Nanobody side chains at a mixed polar and hydrophobic site on a peptidase A2 domain

A binder at this site must cover hydrophobic side chains without stranding the charged and polar groups among them, which need new partners once water is displaced. The target is a peptidase A2 domain-containing protein from Bacteroidota, and the binder is a nanobody. All structures and binding outcomes here are computed predictions, with no measured affinities behind them.

Target sequence: MITLPIYKHSYDMSGAHYFVNLSIDDHSVDFLIDTGATNTVISMELAKQLESFSQCINLNENPIITFSDTINEVAIVPIKNFLIGDKLLNNILVVATNFSFIKNQSSLENFKSFDAVLGIDLLSLFNAKIDFKNNMISFYLPSKRFLKKYYNELLENIKKTN

Starting nanobody: QVQLVESGGGSVQAGGSLRLSCAASGTTLRTMNFGWFRQAPGKEREGVAALLGLSGNTYYADSVKGRFTVSLDNAKNTVYLQMNSLKPEDTALYYCAAVVFLLGSPLSPKSYNYWGQGTQVTVSA

The predicted pose of the binder on its target:
């Protein structure tokens, strides 16, 4: 079990966002915790700064639900060094795409932009528990052997569709 | 290679029930996201239900909500669509579909890469 603080950012009109700080390829990144997001996603701008980006798998799949007309560039990035607290995980797959939705929301007063979303895929895979009373998130990580098998299968299925 | 094979279609009277099965091979269910689609003659293929293989989250078209239930059995590597209170307008060819990363709408055919051959459901008045 790994327990990390979560950080609340309150808005005048829209409630609040909660963030957890994680490290990917030695970059400290605030991930928006979003149980409504199907995928864990990082901005393409952030992705291109990561060493892991050299191993990305480009998915130029087009936009069925996009924020207006903006999804032209999608990649799967196998993050080499995904750090959660003191636990280092290897080859965790995340989606990289353009965060134009955030630019559209930036017209709202006091909106905090972000470059990463921790979605239901990783929240489920890591067996997350969110404690809003104490502002903490706990992770119950699968074994490294399980994760390696799981992501190797994902990679095989992605490459077959490309 | 990922393959999907539907079964369980047939004829039933209105108000009846059927359970469709989608047997997956070449993958485990937890690495995929699944959709059920249907196509009536002369109409476009439409989304019915979807299930995220890892989280178990489900989605339903408004026309079937409360009547249809999507589920999975990891041991049998099979996704199910339980259809209750069937109506003549549910008559269609039903397809199972899958994708690794669900990037668009769960109920859009364009979100999915792998498709089964379909199984016919006919509901008589």

Numbering is sequential along each chain, not by an antibody scheme. Initially, CDR1 lies against target helix residues Y150, E153 and N157, CDR2 meets target T38, I120 and D121, and CDR3 reaches target strand residues I76 and V95. Every edit is to the nanobody. Each mutant is made from and compared with the parent, the best design so far, and its edits carry forward only if it becomes the new parent.

The first mutant combines T28->Y, F101->L, G104->M and S105->V. T28 hydrogen-bonds to target E153, F101 sits among target I76, L93, V95 and I158, and G104 and S105 graze target I65. The result is a large predicted loss, with no reliable pose. Leucine may underfill the hydrophobic patch, although no edit is isolated.

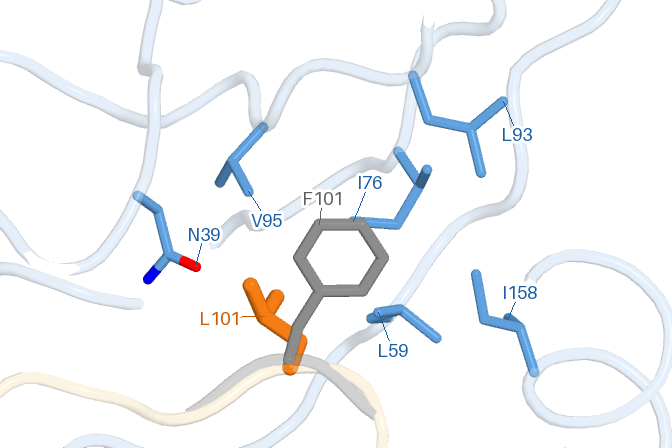
F101->L overlaid on the parent's pose near target I76, V95 and I158, with the old side chain gray, the new one orange and target residues blue. Each close-up shows one of several predicted models, with close polar atoms joined by dashes; only those that persist from model to model count as bonds in the text.

The next mutant carries T31->A, L54->V, F101->W and Y114->L. Besides the hydrophobic contacts of F101, this involves T31 on target Y150, E153 and L154, L54 on target D121 and L125, and a hydrogen bond from Y114 to the target N157 backbone. The modelled interface deteriorates sharply, leaving the placement uncertain and the cause unresolved.

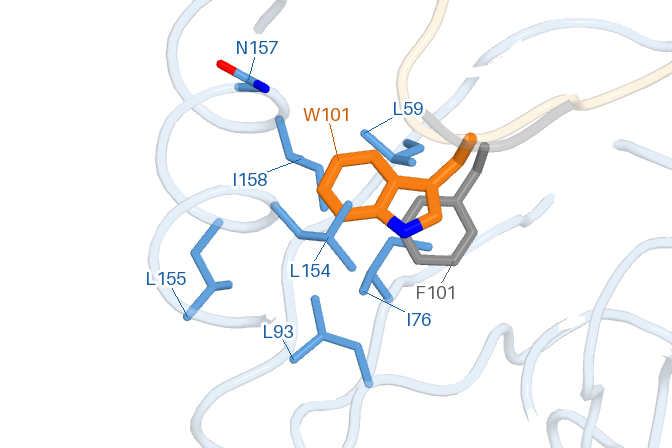
F101->W overlaid on the parent's pose near target I76, L93 and I158.

G26->Y and R30->L change residues in light contact, G26 with target N157 and R30 with target F146 and Y150. The pair is computed to be strongly unfavorable, and no trustworthy pose emerges. Such faint original contacts do not explain the result.

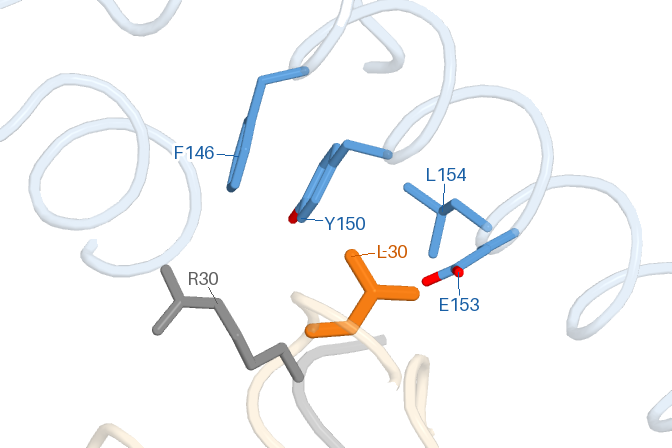
R30->L beside target F146, Y150 and E153.

R30->S alters the same arginine, alongside S108->D at a position lacking steady target contact. This mutant is predicted to diminish binding, though less severely. Its contacts cannot be assigned, nor its two edits separated.

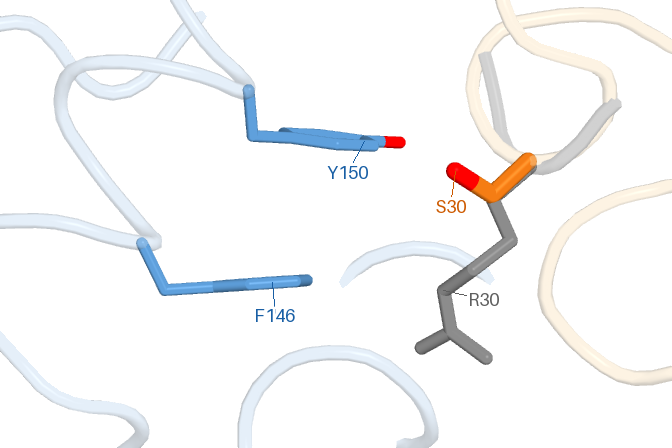
R30->S beside target F146 and Y150.

R30->S is then paired with L54->I, which replaces the leucine resting on target D121 and L125. The predicted loss is large and the pose unsettled, and either edit could be responsible.

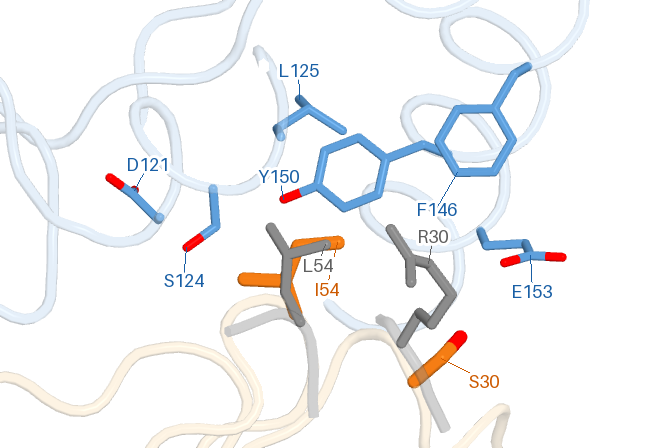
L54->I and R30->S with target D121, L125, F146 and Y150.

L54->I alone alters that same leucine contact. It is computed to be strongly unfavorable, again without a dependable pose. Since the two residues are isomers, shape probably matters here: branching next to the backbone may spoil the fit.

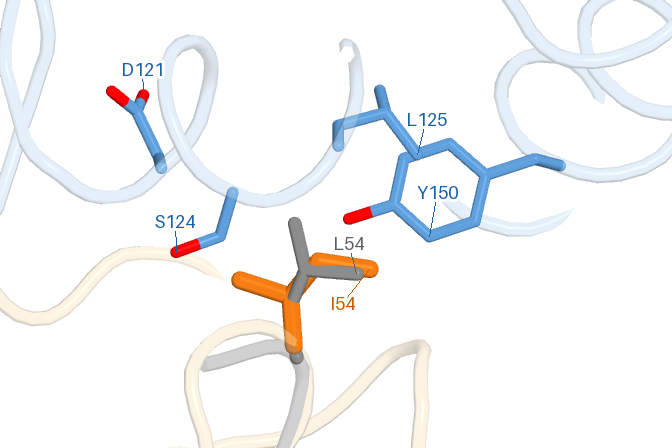
L54->I among target D121, S124, L125 and Y150.

T31->E, S55->V, V100->F and G104->Q come together. T31 hydrogen-bonds to target E153, S55 rests on target I120, V100 meets target L154, N157 and I158, and G104 brushes target I65. The modelled interface deteriorates greatly and has no clear arrangement. Repulsion between glutamates and crowding by phenylalanine are both plausible.

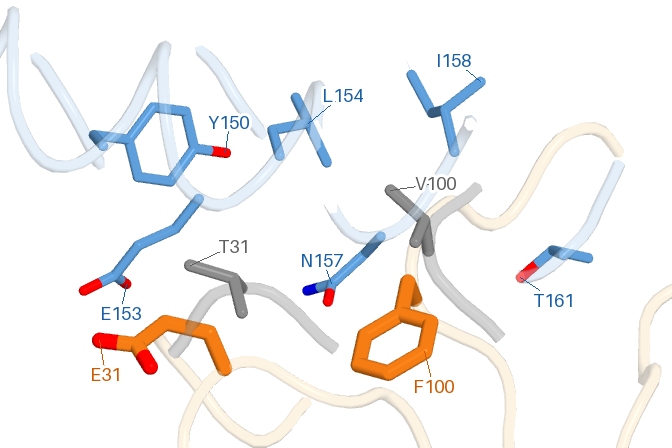
T31->E and V100->F near target E153, L154, N157 and I158.

T28->V and L52->H replace a threonine hydrogen-bonded to target E153 and a leucine lying against target T38. The pair is predicted to boost binding, and this mutant becomes the parent. V28 still touches target E153, while H52 spans target T38, I120 and D121. Binder positions 27, 28 and 31 lose their hydrogen bonds to target E153, which now forms a salt bridge with binder R30, despite the nearby positive charge of target K149. Binder F101 adds target N39, while binder M32 loosens from target N157. The salt bridge and histidine's broader, more polar contact may both contribute.

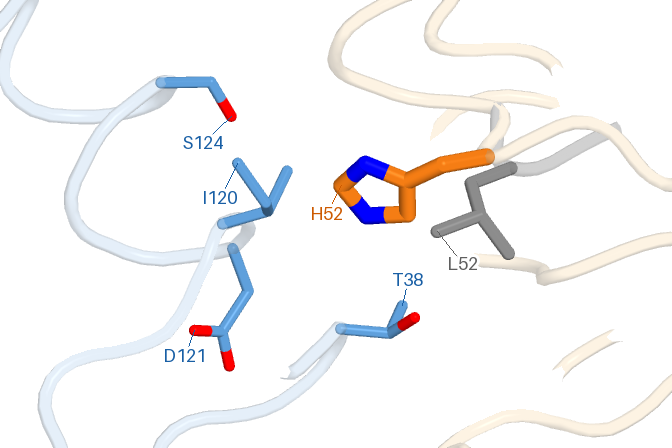
L52->H near target T38, I120 and D121.

On this parent come R30->L, M32->Q, S111->G and N113->T. R30 holds the salt bridge, M32 and N113 skim target N157 and N62 respectively, and S111 has no lasting contact. A large predicted loss follows, with no credible pose. Removing the arginine's charge is one possible cause.

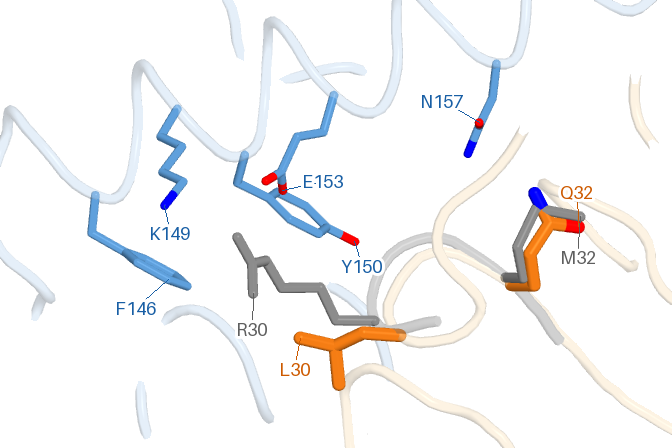
R30->L and M32->Q overlaid on the parent's pose near target K149, E153 and N157.

Another mutant joins R30->S, at the salt bridge, with N57->S, L102->Y and G104->N. N57 and G104 lightly touch target I120 and T66 respectively, while L102 lies on target T38 and hydrogen-bonds through its backbone to target N39. The set is computed to be highly unfavorable. The pose is too doubtful to apportion blame.

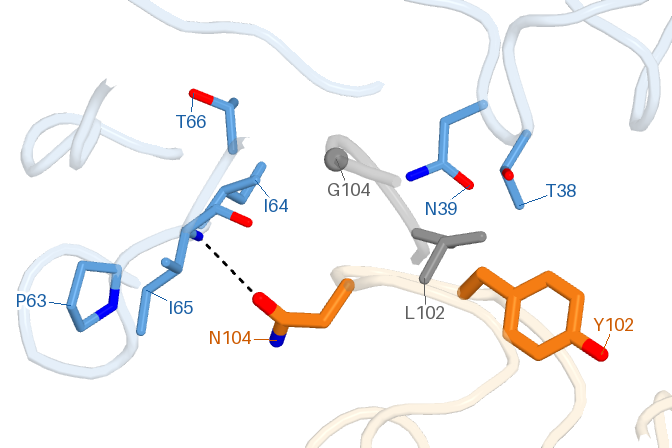
L102->Y and G104->N near target T38, N39, I65 and T66.

R30->K and S55->T are conservative edits to the partner of target E153 and to a serine grazing target I120 and S124. They are predicted to diminish binding greatly, and the new contacts are indeterminate. Lysine may not reproduce arginine's geometry, or threonine's extra methyl may be poorly accommodated.

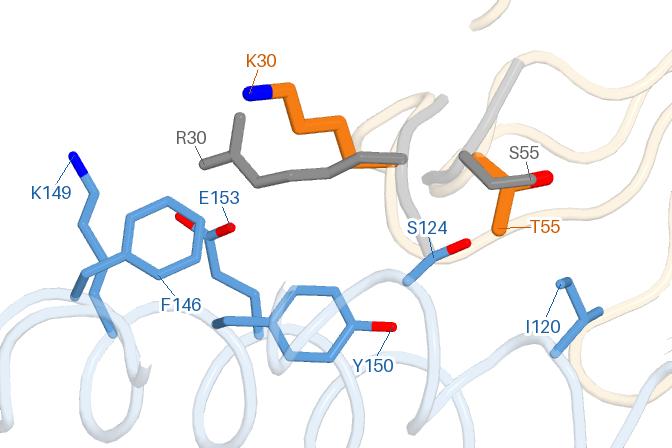
R30->K and S55->T with target I120, S124, K149 and E153.

V28->T, T31->M, V100->I and L103->F follow. V28 touches target E153, T31 now hydrogen-bonds to target N157, V100 rests on that same asparagine, and L103 covers target I65 and V95. The modelled interface deteriorates severely, with no secure placement. Three side chains grow, so crowding is conceivable.

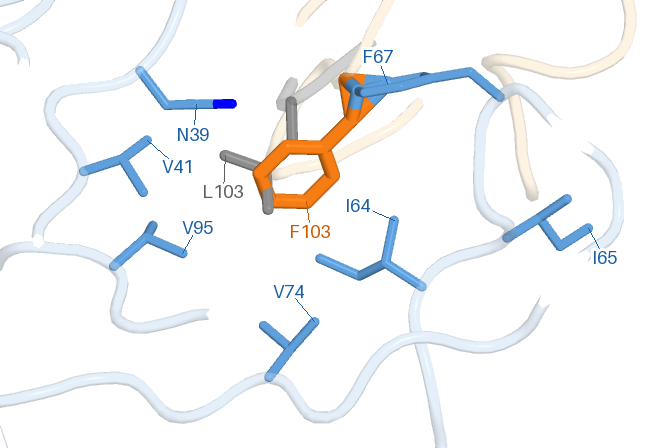
L103->F among target I65, F67, V74 and V95.

R30->G by itself removes the side chain paired with target E153. The predicted loss is large and the pose unresolved. This isolates position 30 as important, probably through its salt bridge, although glycine could also loosen the loop.

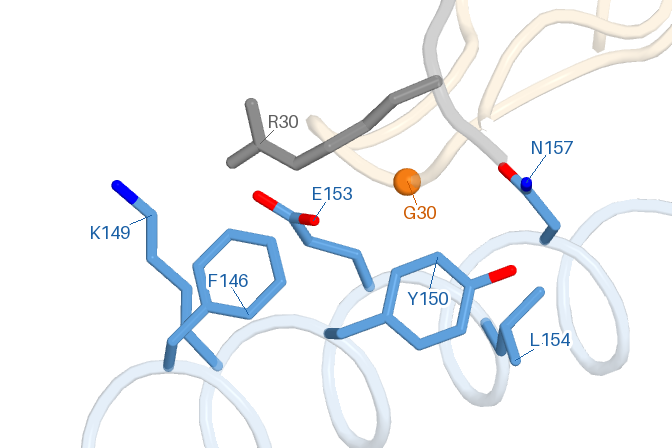
R30->G overlaid on the parent's pose near target F146, K149 and E153.

V100->T exchanges a methyl for a hydroxyl in the residue lying against target N157. It is computed to be favorable and enters the parent. T100 keeps the contact and adds a hydrogen bond to that asparagine, as does the backbone of binder T31, while binder L103 gains target V74. Threonine probably suits the site by preserving valine's shape while offering the amide a polar partner.

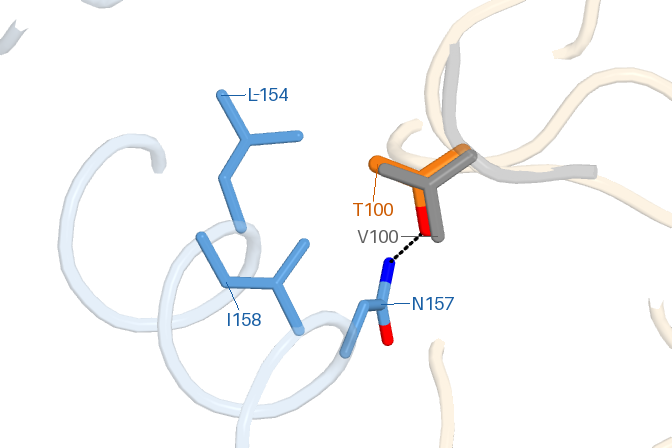
V100->T beside target L154, N157 and I158.

The next edits are N33->S, S108->D, N113->H and Y114->F. N33 brushes target T38 and N39, S108 and N113 lack steady contacts, and Y114 hydrogen-bonds to the target N157 backbone. The modelled interface improves, and all four pass into the parent. H113 rests on target P63 and hydrogen-bonds to its backbone, while F114 trades the old bond for contact with target T161. S33 only grazes target T38, and D108 remains free. Binder L54 and F101 pick up target D121 and I64 respectively. Positions 113 and 114 are plausible contributors, but neither is isolated.

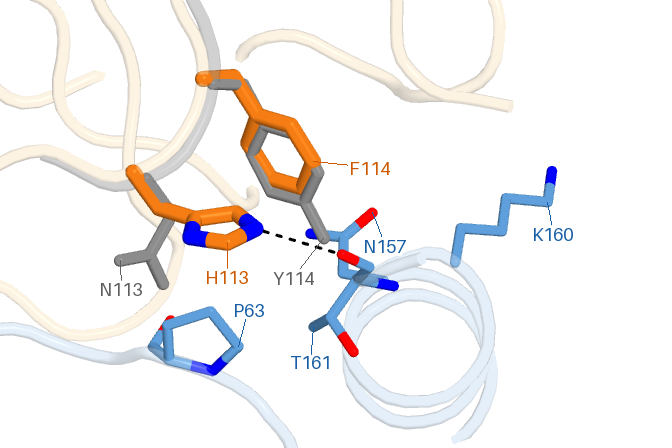
N113->H and Y114->F near target P63, N157 and T161.

T100->V, H113->N and F114->Y restore starting residues at the contacts with target N157, P63 and T161, while L103->I changes a leucine touching target F67, V74 and V95. The mutant is predicted to diminish binding sharply. V100 and N113 lack their predecessors' hydrogen bonds, I103 retains only target V95, and binder F101 exchanges target I64 for L93. New hydrogen bonds from binder Y114 to target T161 and binder Y59 to target T38 apparently fail to compensate.

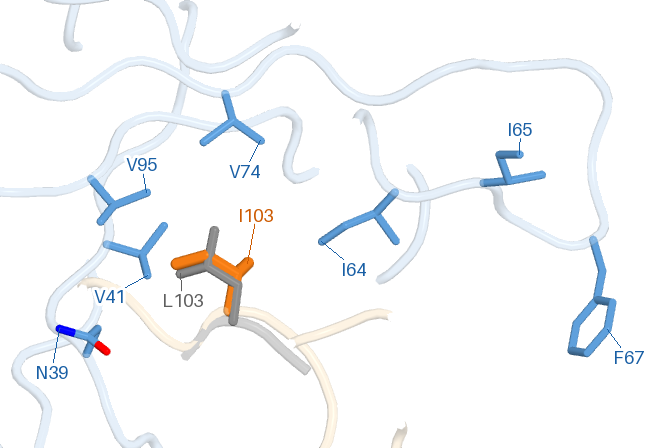
L103->I among target F67, V74 and V95.

L54->F, S55->N, L102->I and G104->R span two loops. L54 nestles against target D121, S124, L125 and Y150, L102 engages target T38 and N39, S55 skims target I120 and S124, and G104 grazes target F67. The combination is computed to be strongly unfavorable and yields no convincing pose. Both leucine sites may be sensitive to shape.

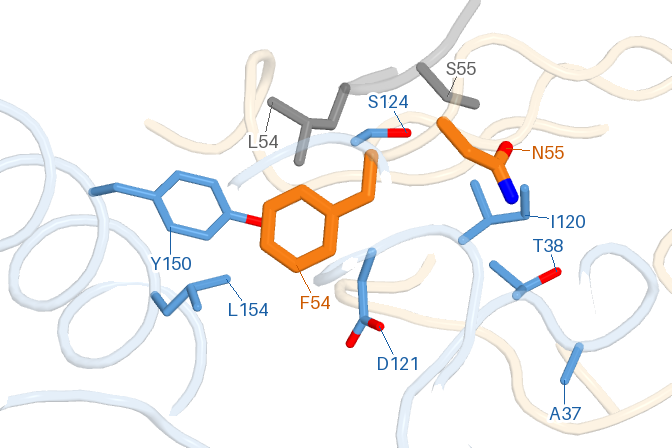
L54->F and S55->N overlaid on the parent's pose near target I120, D121, S124 and Y150.

T31->I and S55->R replace that lightly engaged serine and a threonine that fits against target Y150, E153 and L154 while hydrogen-bonding to target N157. The outcome is a large predicted loss with uncertain geometry. The missing hydroxyl or arginine's bulk could account for it.

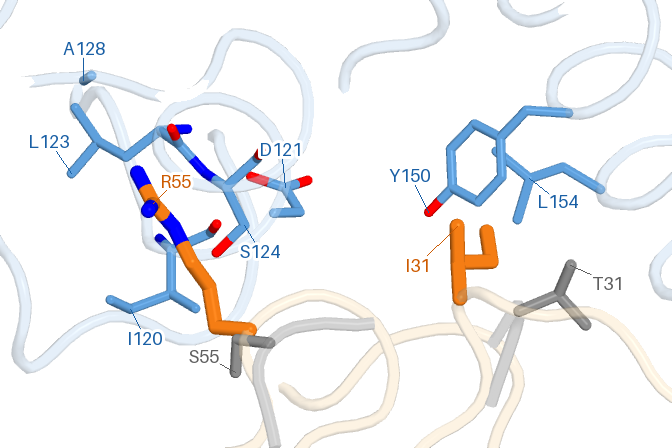
T31->I and S55->R with target I120, S124, Y150 and L154.

The best design overall therefore carries T28->V, N33->S, L52->H, V100->T, S108->D, N113->H and Y114->F. It represents a large predicted gain over the start and has a confidently modelled interface.

Final nanobody: QVQLVESGGGSVQAGGSLRLSCAASGTVLRTMSFGWFRQAPGKEREGVAALHGLSGNTYYADSVKGRFTVSLDNAKNTVYLQMNSLKPEDTALYYCAAVTFLLGSPLDPKSYHFWGQGTQVTVSA

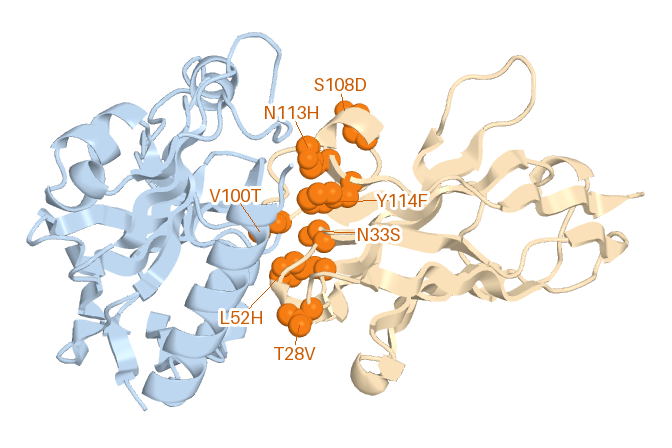
The final complex, with the target pale blue, the binder pale orange and side chains that differ from the start as orange spheres.

Along the target helix, the predictions favor well-placed polar partners: arginine at binder position 30 for target E153, and compact threonines at 27, 31 and 100 for target N157. On the hydrophobic face they favor retaining binder F101 against target I64, I76, V95 and I158, and binder L103 against target F67, V74 and V95, with binder L102 holding target T38 and N39. Around target D121 they favor binder H52 and L54, and near target P63 and T161, binder H113 and F114.

Single edits support only binder R30, L54 and T100; the other preferences rest on contacts and combined edits. The predictions argue against replacing the arginine or moving the branch point of the leucine at 54 and, more tentatively, against reshaping binder positions 101 to 103 or adding bulk at 31, 55 and 104.